# Reshaping a nanobody against HPr

One lysine stands out on the helical face of the phosphocarrier protein HPr from Eubacteriales: the starting nanobody surrounds it with acidic side chains. Around it lies a mix of nonpolar, polar and charged surface.

Target sequence: MTEREIQFSNMEEILQFCSICKKMDADIDVKNGKKWIDGKSLLGLMSLDMGDRLKLVVHGEDEESVDRYFGSFLRKNQS

Starting nanobody: EVQLVESGGGLVQAGGSLRLSCAASGFSIIDSALYWYRQAPGKEREWVAAILDDDETVYADSVKGRFTISRDNSKNTVYLQMNSLKPEDTAVYYCNVTDISDPGNRPSYWGQGTQVTVSS

Structure prediction before any mutation:
């Protein structure tokens, strides 16, 4: 299990993120506090607020692969 | 060489319809995510519709029920059927194709755009 903090800045990022998740065989979750969303569910991802601090949870991939696939979504400095 | 060519834009009165086409060459759209975007003068480009590589379709709220994205793999072409057009739909419309066969290397291609103008 690999966890990373991510953020979406616009709809383009959400669309790209979902497309990546759908190509992977791994289980992928996106969490916003109590709410968690299947990374392969575009409608679910569209319910997220832009700028929220989100947690990416990937099962069945190593950390290097997660960073290569999702590195562009890593949370930008917000504090 | 990869090329995307949009066509089908034009001037139409409110309530009218247009069908945009985006013909791809140099690659197959089968393993790609397909998108339509638009950019009105003085505004940022906004996403309009997507059809993903598993044929799931999704639309921006502003166009839901009026626009339909589709593709014809045999013609290597993606379409946007626009019905019940409103003046606020006036924009340059762009297709985007993103090859996602390797999630770690996602080349993305844009067309040059086609103008849609909706008069009141």
């Amino acid at each position: 299990m690999t966890e990373r903090e991510i953020q979406f800045s616009n709809m383009e990022e959400i669309l790209q993120f979902c497309s990546i998740c759908k190509k992977m065989d791994a289980d992928i979750d996106v969490k916003n506090g109590k709410k968690w969303i299947d990374g392969k569910s575009l409608l679910g991802l569209m319910s997220l607020d832009m700028g929220d601090r989100l947690k990416l949870v990937v099962h069945g991939e190593d950390e290097e692969s997660v960073d290569r696939y999702f590195g562009s979504f890593l949370r930008k400095n917000q504090s | 060489e990869v090329q995307l060519v949009e066509s089908g834009g034009g001037l139409v009165q409110a309530g009218g319809s247009l069908r945009l086409s985006c013909a791809a060459s140099g690659f197959s759209i089968i393993d790609s995510a397909l998108y339509w975007y638009r950019q009105a003068p003085g505004k940022e480009r906004e996403w309009v519709a997507a059809i993903l590589d598993d044929d799931e379709t999704v639309y921006a709220d502003s166009v839901k029920g009026r626009f339909t994205i589709s593709r014809d793999n045999s013609k290597n072409t993606v379409y946007l059927q626009m019905n019940s057009l409103k003046p606020e739909d006036t924009a340059v419309y762009y297709c985007n194709v993103t090859d996602i066969s390797d999630p770690g290397n996602r080349p993305s291609y844009w067309g040059q755009g086609t103008q849609v103008t909706v008069s009141s």

That lysine is the target's Lys22. Numbering runs sequentially along each chain, without an antibody scheme. Every structure here is computed, and each substitution's effect is inferred from the modelled interface, with nothing measured. Each variant is compared with the working design, the best so far. Substitutions are always in the nanobody, and the residues they contact are HPr's.

## Variant 1

Q: In CDR2, Asp53 forms a salt bridge with Lys23, and Asp54 with Lys22. What happens with Asp53 to Ser and Asp54 to Thr?

A: Predicted binding is about the same, so the starting design stays. Ser53 makes no steady contact, while Thr54 still rests against Lys22. These salt bridges seem dispensable, perhaps because water competes for exposed charges.

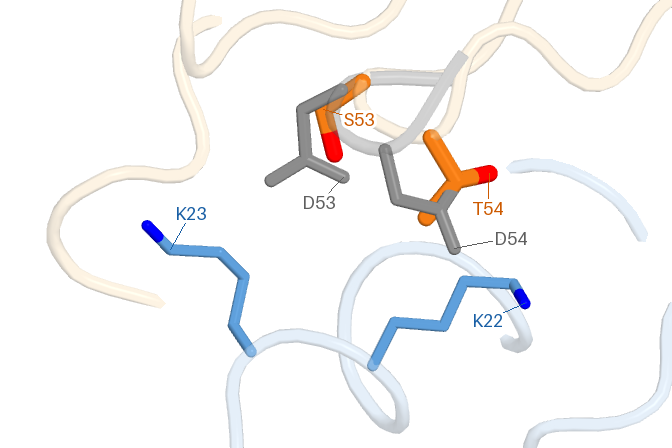
Asp53 to Ser and Asp54 to Thr near Lys22 and Lys23, with old side chains gray, new ones orange and target residues blue. Here and below, any dashes link polar atoms that lie close in one sampled model; the description keeps to bonds found in a majority of the models.

## Variant 2

Q: Asp54 pairs with Lys22, while CDR3's Arg106 lies against Ile20 and hydrogen-bonds to the Tyr69 backbone. How do Asp54 to Tyr and Arg106 to Val fare?

A: The variant is predicted to bind worse and has no reliable pose. Valine cannot make a side-chain hydrogen bond, which may contribute.

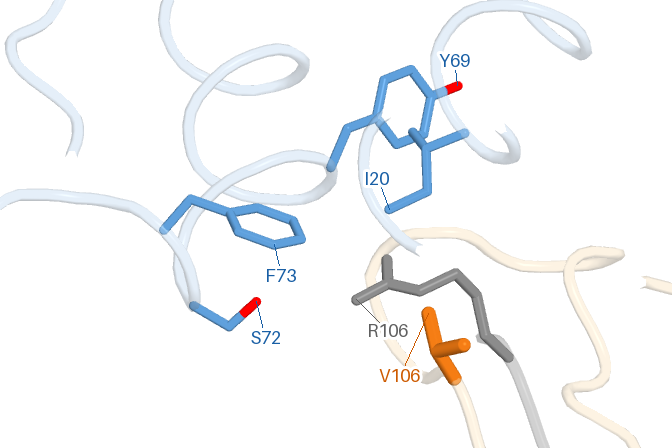
Arg106 to Val, with the target's Ile20, Tyr69, Ser72 and Phe73.

## Variant 3

Q: In CDR3, Ile100 contacts Ser19 and Lys23, and Gly104 grazes Arg68 and Tyr69. What follows from Ile100 to Glu and Gly104 to Leu?

A: The pair is expected to reduce affinity, and the docking becomes uncertain. Glutamate may be costly to bury, or the loop may need glycine's flexibility.

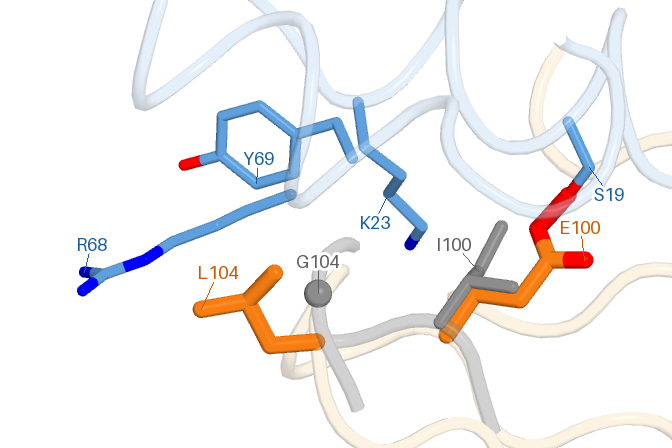
Ile100 to Glu and Gly104 to Leu, near Ser19, Lys23, Arg68 and Tyr69.

## Variant 4

Q: Glu56 in CDR2 bridges to Lys22, and Pro103 in CDR3 sits against Tyr69. What about Glu56 to Phe with Pro103 to Val?

A: Predicted binding is far worse. Without a trustworthy pose, a lost charge pair and an altered loop shape both remain possible causes.

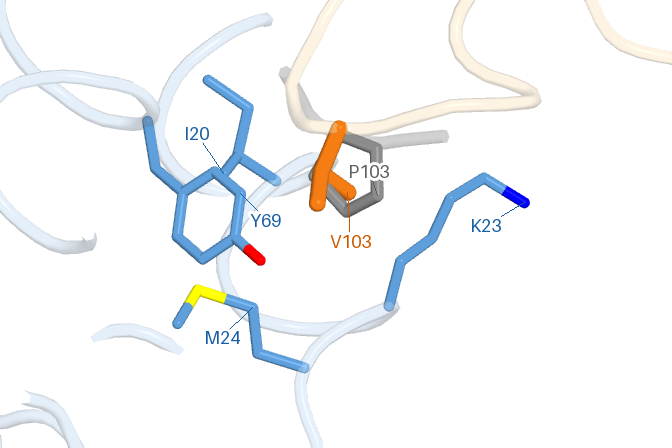
Pro103 to Val, beside Ile20, Lys23, Met24 and Tyr69.

## Variant 5

Q: Gly104 and Asn105 only skim Arg68, the glycine also brushing Tyr69. What do Gly104 to Trp and Asn105 to Tyr do?

A: They are expected to reduce affinity, and no clear binding arrangement emerges. Replacing Gly104 has again accompanied a decline, hinting that this turn dislikes bulk.

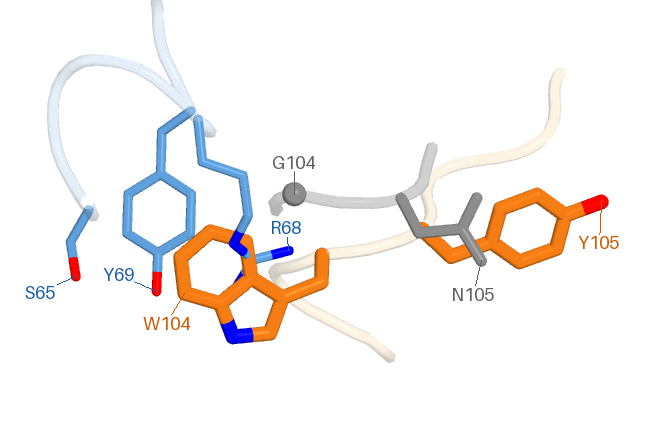
Gly104 to Trp and Asn105 to Tyr, laid onto the earlier design's pose near Ser65, Arg68 and Tyr69.

## Variant 6

Q: CDR1's Tyr35 contacts Leu15 and hydrogen-bonds to Ser19, while CDR2's Val58 meets Leu42 and Met46. How do Tyr35 to Met and Val58 to Tyr compare?

A: This variant is predicted to bind worse, with its placement unresolved. Methionine gives up the ring and hydroxyl, and tyrosine may crowd the nonpolar patch that valine fits.

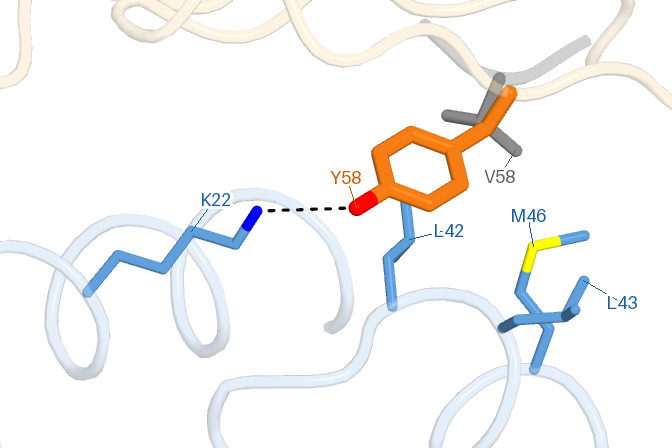
Val58 to Tyr, near Lys22, Leu42, Leu43 and Met46.

## Variant 7

Q: Asp53 pairs with Lys23, and Pro103 touches Tyr69. What comes of Asp53 to Asn and Pro103 to Thr?

A: Expected affinity hardly changes, and the working design stands. Asn53 leans on Lys22, and Thr103 just reaches Arg68. The nanobody's Asp99 gains hydrogen bonds to Ser19 and Lys23, possibly offsetting contacts that Ile100 and Asp102 lose.

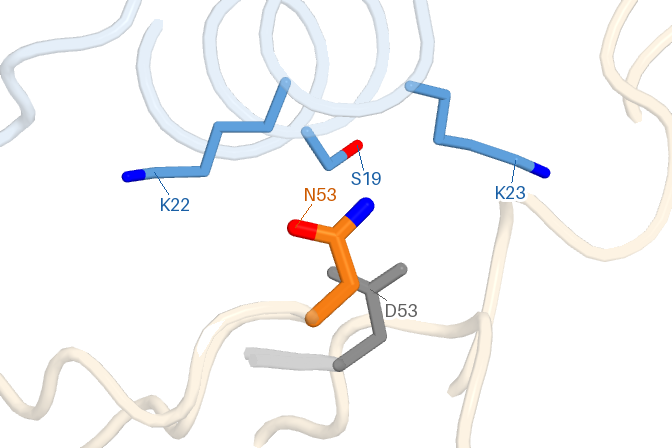
Asp53 to Asn, with Ser19, Lys22 and Lys23.

## Variant 8

Q: Ile100 rests on Ser19 and Lys23, and Arg106 on Ile20, bonding to the Tyr69 backbone. What happens with Ile100 to Phe and Arg106 to Tyr?

A: The variant is predicted to bind better and becomes the working design. Phe100 spreads over Gln16, Ser19, Ile20 and Lys23. Tyr106 keeps the backbone hydrogen bond and packs against both Ile20 and Tyr69. Broader packing by the rings plausibly outweighs the salt bridges lost to Glu12 and Arg68.

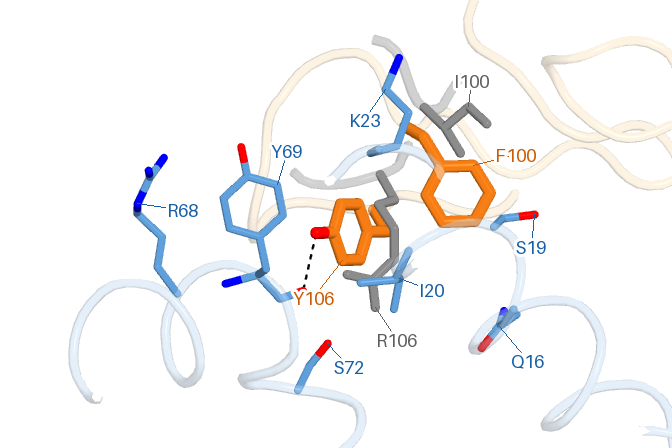
Ile100 to Phe and Arg106 to Tyr, around Gln16, Ser19, Ile20, Lys23 and Tyr69.

## Variant 9

Q: CDR2's Leu52 nestles among Cys18, Lys22 and Leu42, and Tyr106 engages Ile20 and Tyr69. What about Leu52 to Trp with Tyr106 to Ile?

A: A large drop in affinity is predicted, and the pose is uncertain. Tryptophan may overfill leucine's niche, while isoleucine lacks tyrosine's hydrogen-bonding group.

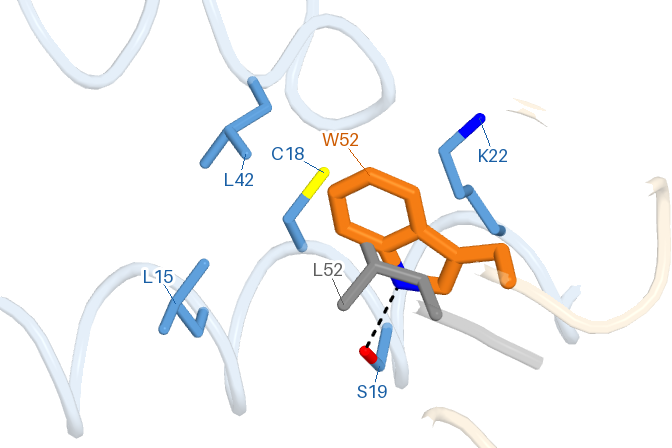
Leu52 to Trp, among Leu15, Cys18, Ser19, Lys22 and Leu42.

## Variant 10

Q: Val58 contacts Leu42 and Met46, and Pro103 contacts Tyr69. How do Val58 to Ile and Pro103 to Arg fare?

A: The nanobody is predicted to bind far worse and cannot be placed reliably. Arginine could be repelled by the target's nearby Lys23 and Arg68, though isoleucine's extra bulk may also matter.

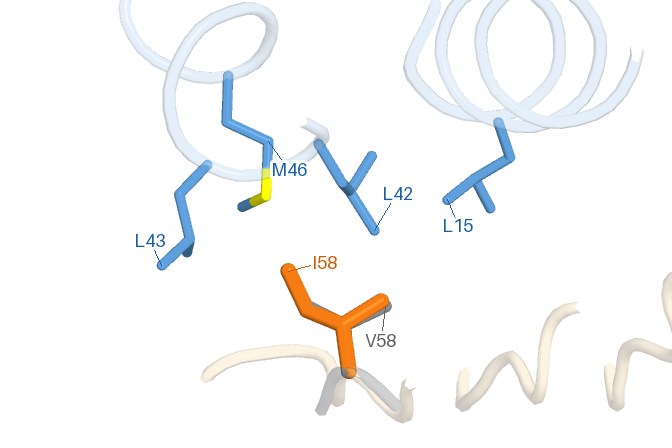
Val58 to Ile, near Leu15, Leu42, Leu43 and Met46.

## Variant 11

Q: Tyr35 now lies on Leu15, and Pro103 on Tyr69. What follows from Tyr35 to Leu and Pro103 to Asp?

A: Together they are expected to reduce affinity. Leu35 contacts Glu12 and Leu15, and Asp103 forms a salt bridge with Arg68. That bridge may not repay the packing lost on Tyr69, or the broken bridge between the nanobody's Asp31 and Lys23.

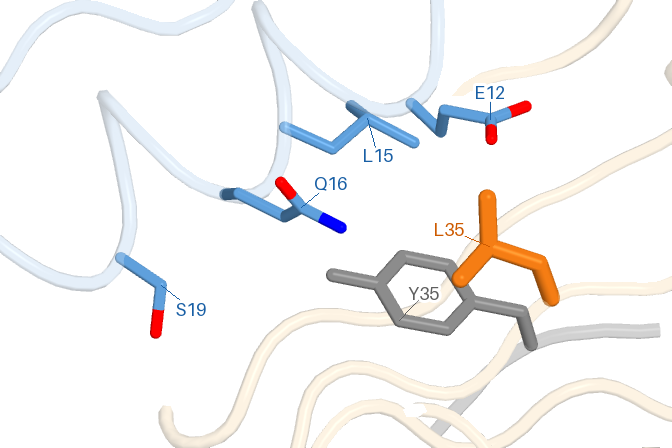
Tyr35 to Leu, with Glu12, Leu15, Gln16 and Ser19.

## Variant 12

Q: CDR1's Ala33 scarcely reaches Ser19, and Pro103 sits on Tyr69. What do Ala33 to Leu and Pro103 to Leu do?

A: This variant is predicted to bind far better, making it the new working design. Leu33 covers Leu15, while Leu103 reaches Ile20, Lys23 and Tyr69. Both probably bury nonpolar surface that the smaller residues left open, though their shares cannot be separated.

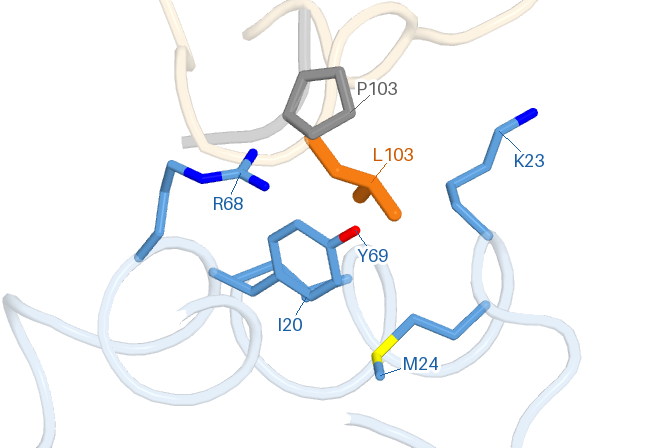
Pro103 to Leu, among Ile20, Lys23, Met24, Arg68 and Tyr69.

## Variant 13

Q: CDR3's Thr98 has no steady contact, while Tyr106 lies against Ile20 and Tyr69. What comes of Thr98 to Val and Tyr106 to Arg?

A: The pair is expected to reduce affinity greatly. Val98 only brushes Gln16. Arg106 keeps the backbone hydrogen bond and adds one to Ser72, but no longer packs on Tyr69, suggesting that hydrogen bonds cannot replace the ring.

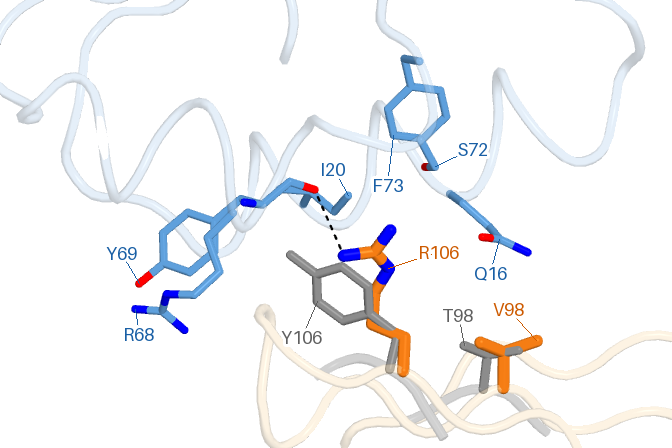
Thr98 to Val and Tyr106 to Arg, near Gln16, Ile20, Tyr69 and Ser72.

## Variant 14

Q: Leu52 touches Cys18 and Lys22, and Tyr106 touches Ile20 and Tyr69. How do Leu52 to Ile and Tyr106 to Arg compare?

A: Predicted binding is far worse. Ile52 keeps leucine's contacts and adds Leu42, although its neighbors Asp53 and Asp54 lose contacts with the lysines. Arg106 again gives up packing on Tyr69 and, being common to both declines, is the likelier cause.

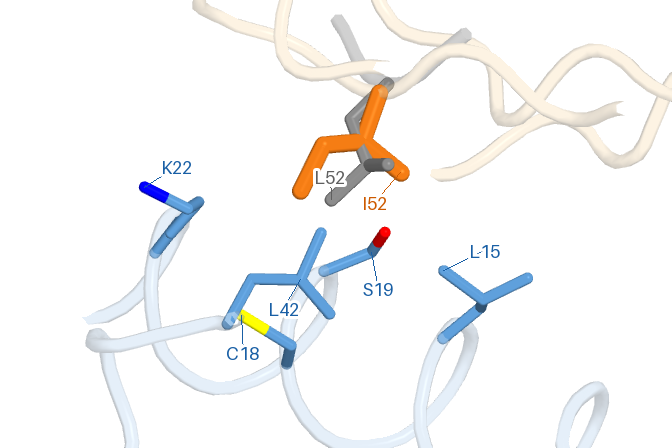
Leu52 to Ile, with Leu15, Cys18, Ser19, Lys22 and Leu42.

## Variant 15

Q: Tyr35 contacts Glu12 and Leu15, and Asp53 bridges to Lys23. What happens with Tyr35 to Leu and Asp53 to Tyr?

A: Expected affinity is essentially level, so neither is kept. Leu35 makes only glancing contact, while Tyr53 lies along Lys22 and Lys23 and hydrogen-bonds to the Lys22 backbone. A gain at one position may cancel a loss at the other.

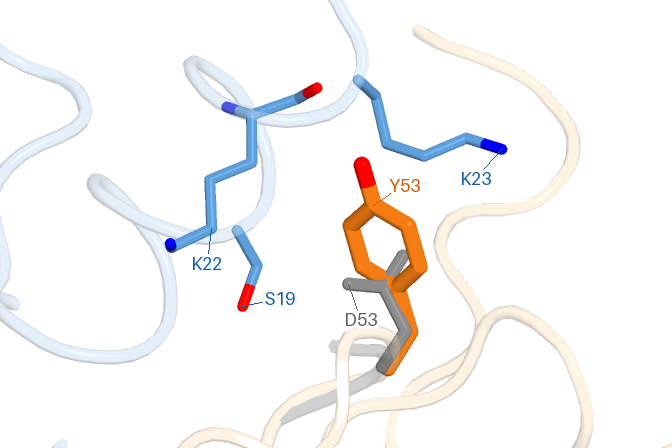
Asp53 to Tyr, beside Ser19, Lys22 and Lys23.

## Variant 16

Q: Leu33 and Tyr35 share Leu15, with the tyrosine also on Glu12. What about Leu33 to Trp and Tyr35 to Asn?

A: The result is predicted to bind far worse. Trp33 spans Glu12, Leu15 and Gln16, but Asn35 has no stable contact. A ring at 33 apparently does not compensate for a small polar residue at 35.

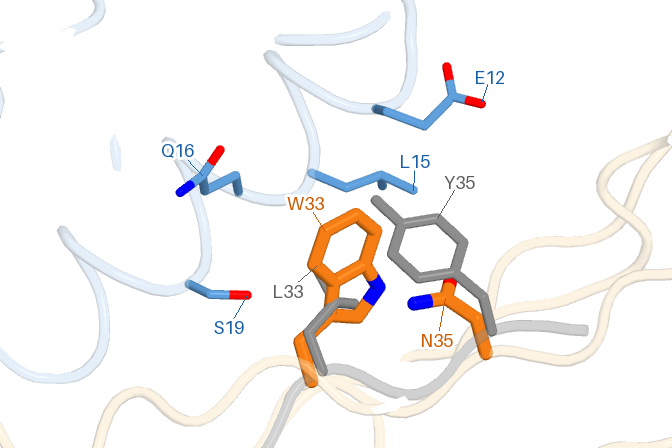
Leu33 to Trp and Tyr35 to Asn, facing Glu12, Leu15, Gln16 and Ser19.

## Variant 17

Q: With Leu33 on Leu15 and Tyr35 on Glu12 and Leu15, how do Leu33 to Arg and Tyr35 to His fare?

A: They are expected to reduce affinity. Arg33 stays on Leu15 and hydrogen-bonds to Gln16, but His35 hardly reaches Leu15. More polar side chains probably suit this leucine poorly.

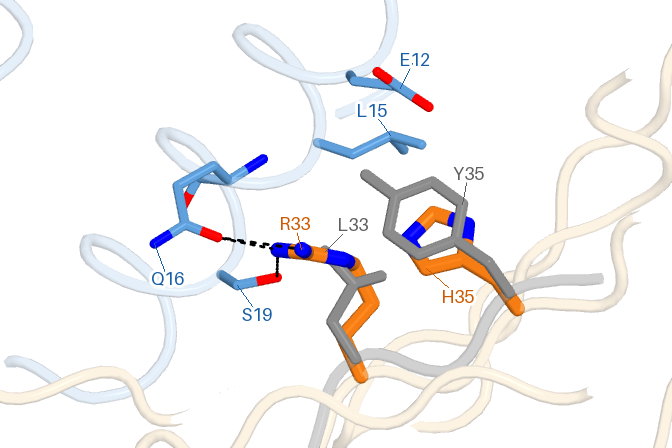
Leu33 to Arg and Tyr35 to His, facing Glu12, Leu15, Gln16 and Ser19.

## Variant 18

Q: Tyr35 rests on Glu12 and Leu15, and Asp53 pairs with Lys23. What follows from Tyr35 to Trp and Asp53 to Ser?

A: The pair is expected to enhance affinity and is carried forward. Trp35 keeps tyrosine's partners, and Ser53 has no steady contact. Leu33 now also reaches Gln16, and Leu52 reaches Leu15. The larger ring may tighten this cluster, although it is never tested alone.

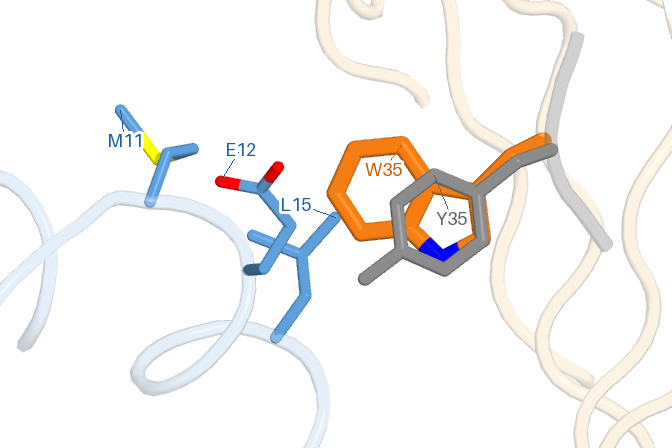
Tyr35 to Trp, with Met11, Glu12 and Leu15.

## What HPr wants from a binder

Variant 18 is the best design overall, with a confidently modelled interface, and is predicted to bind far better than the start. It carries Ala33 to Leu, Tyr35 to Trp, Asp53 to Ser, Ile100 to Phe, Pro103 to Leu and Arg106 to Tyr.

Final nanobody: EVQLVESGGGLVQAGGSLRLSCAASGFSIIDSLLWWYRQAPGKEREWVAAILSDDETVYADSVKGRFTISRDNSKNTVYLQMNSLKPEDTAVYYCNVTDFSDLGNYPSYWGQGTQVTVSS

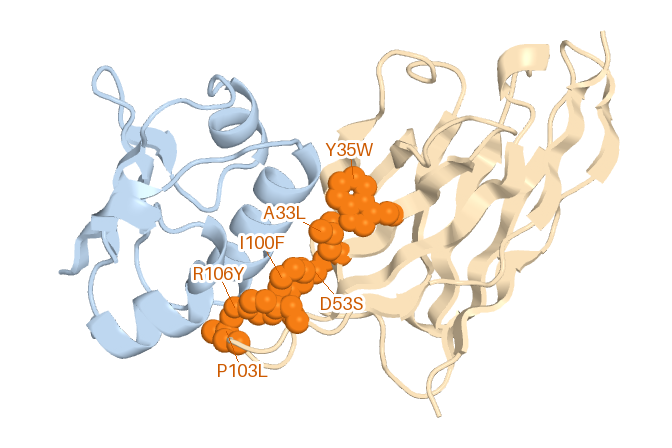
The final complex, with HPr pale blue, the nanobody pale orange and side chains that differ from the start as orange spheres.

The predictions favor nonpolar cover over two patches. Around the target's Leu15, they favor leucine at nanobody position 33 and a large aromatic at 35, supported by Leu52 and Val58, which also reach Leu42. Around the target's Ile20 and Tyr69, they favor phenylalanine at 100, leucine at 103 and tyrosine at 106, which combines a ring with a backbone hydrogen bond.

The nanobody's Asp54 and Glu56 still pair with Lys22, and its Asp31 with Lys23, but position 53 tolerates varied side chains. The predictions disfavor small or polar residues at 35, charges at 100 or 103, losing the ring at 106, and added bulk at 52, 58 or 104. Because every variant changes two residues, each of these single-position preferences remains an inference.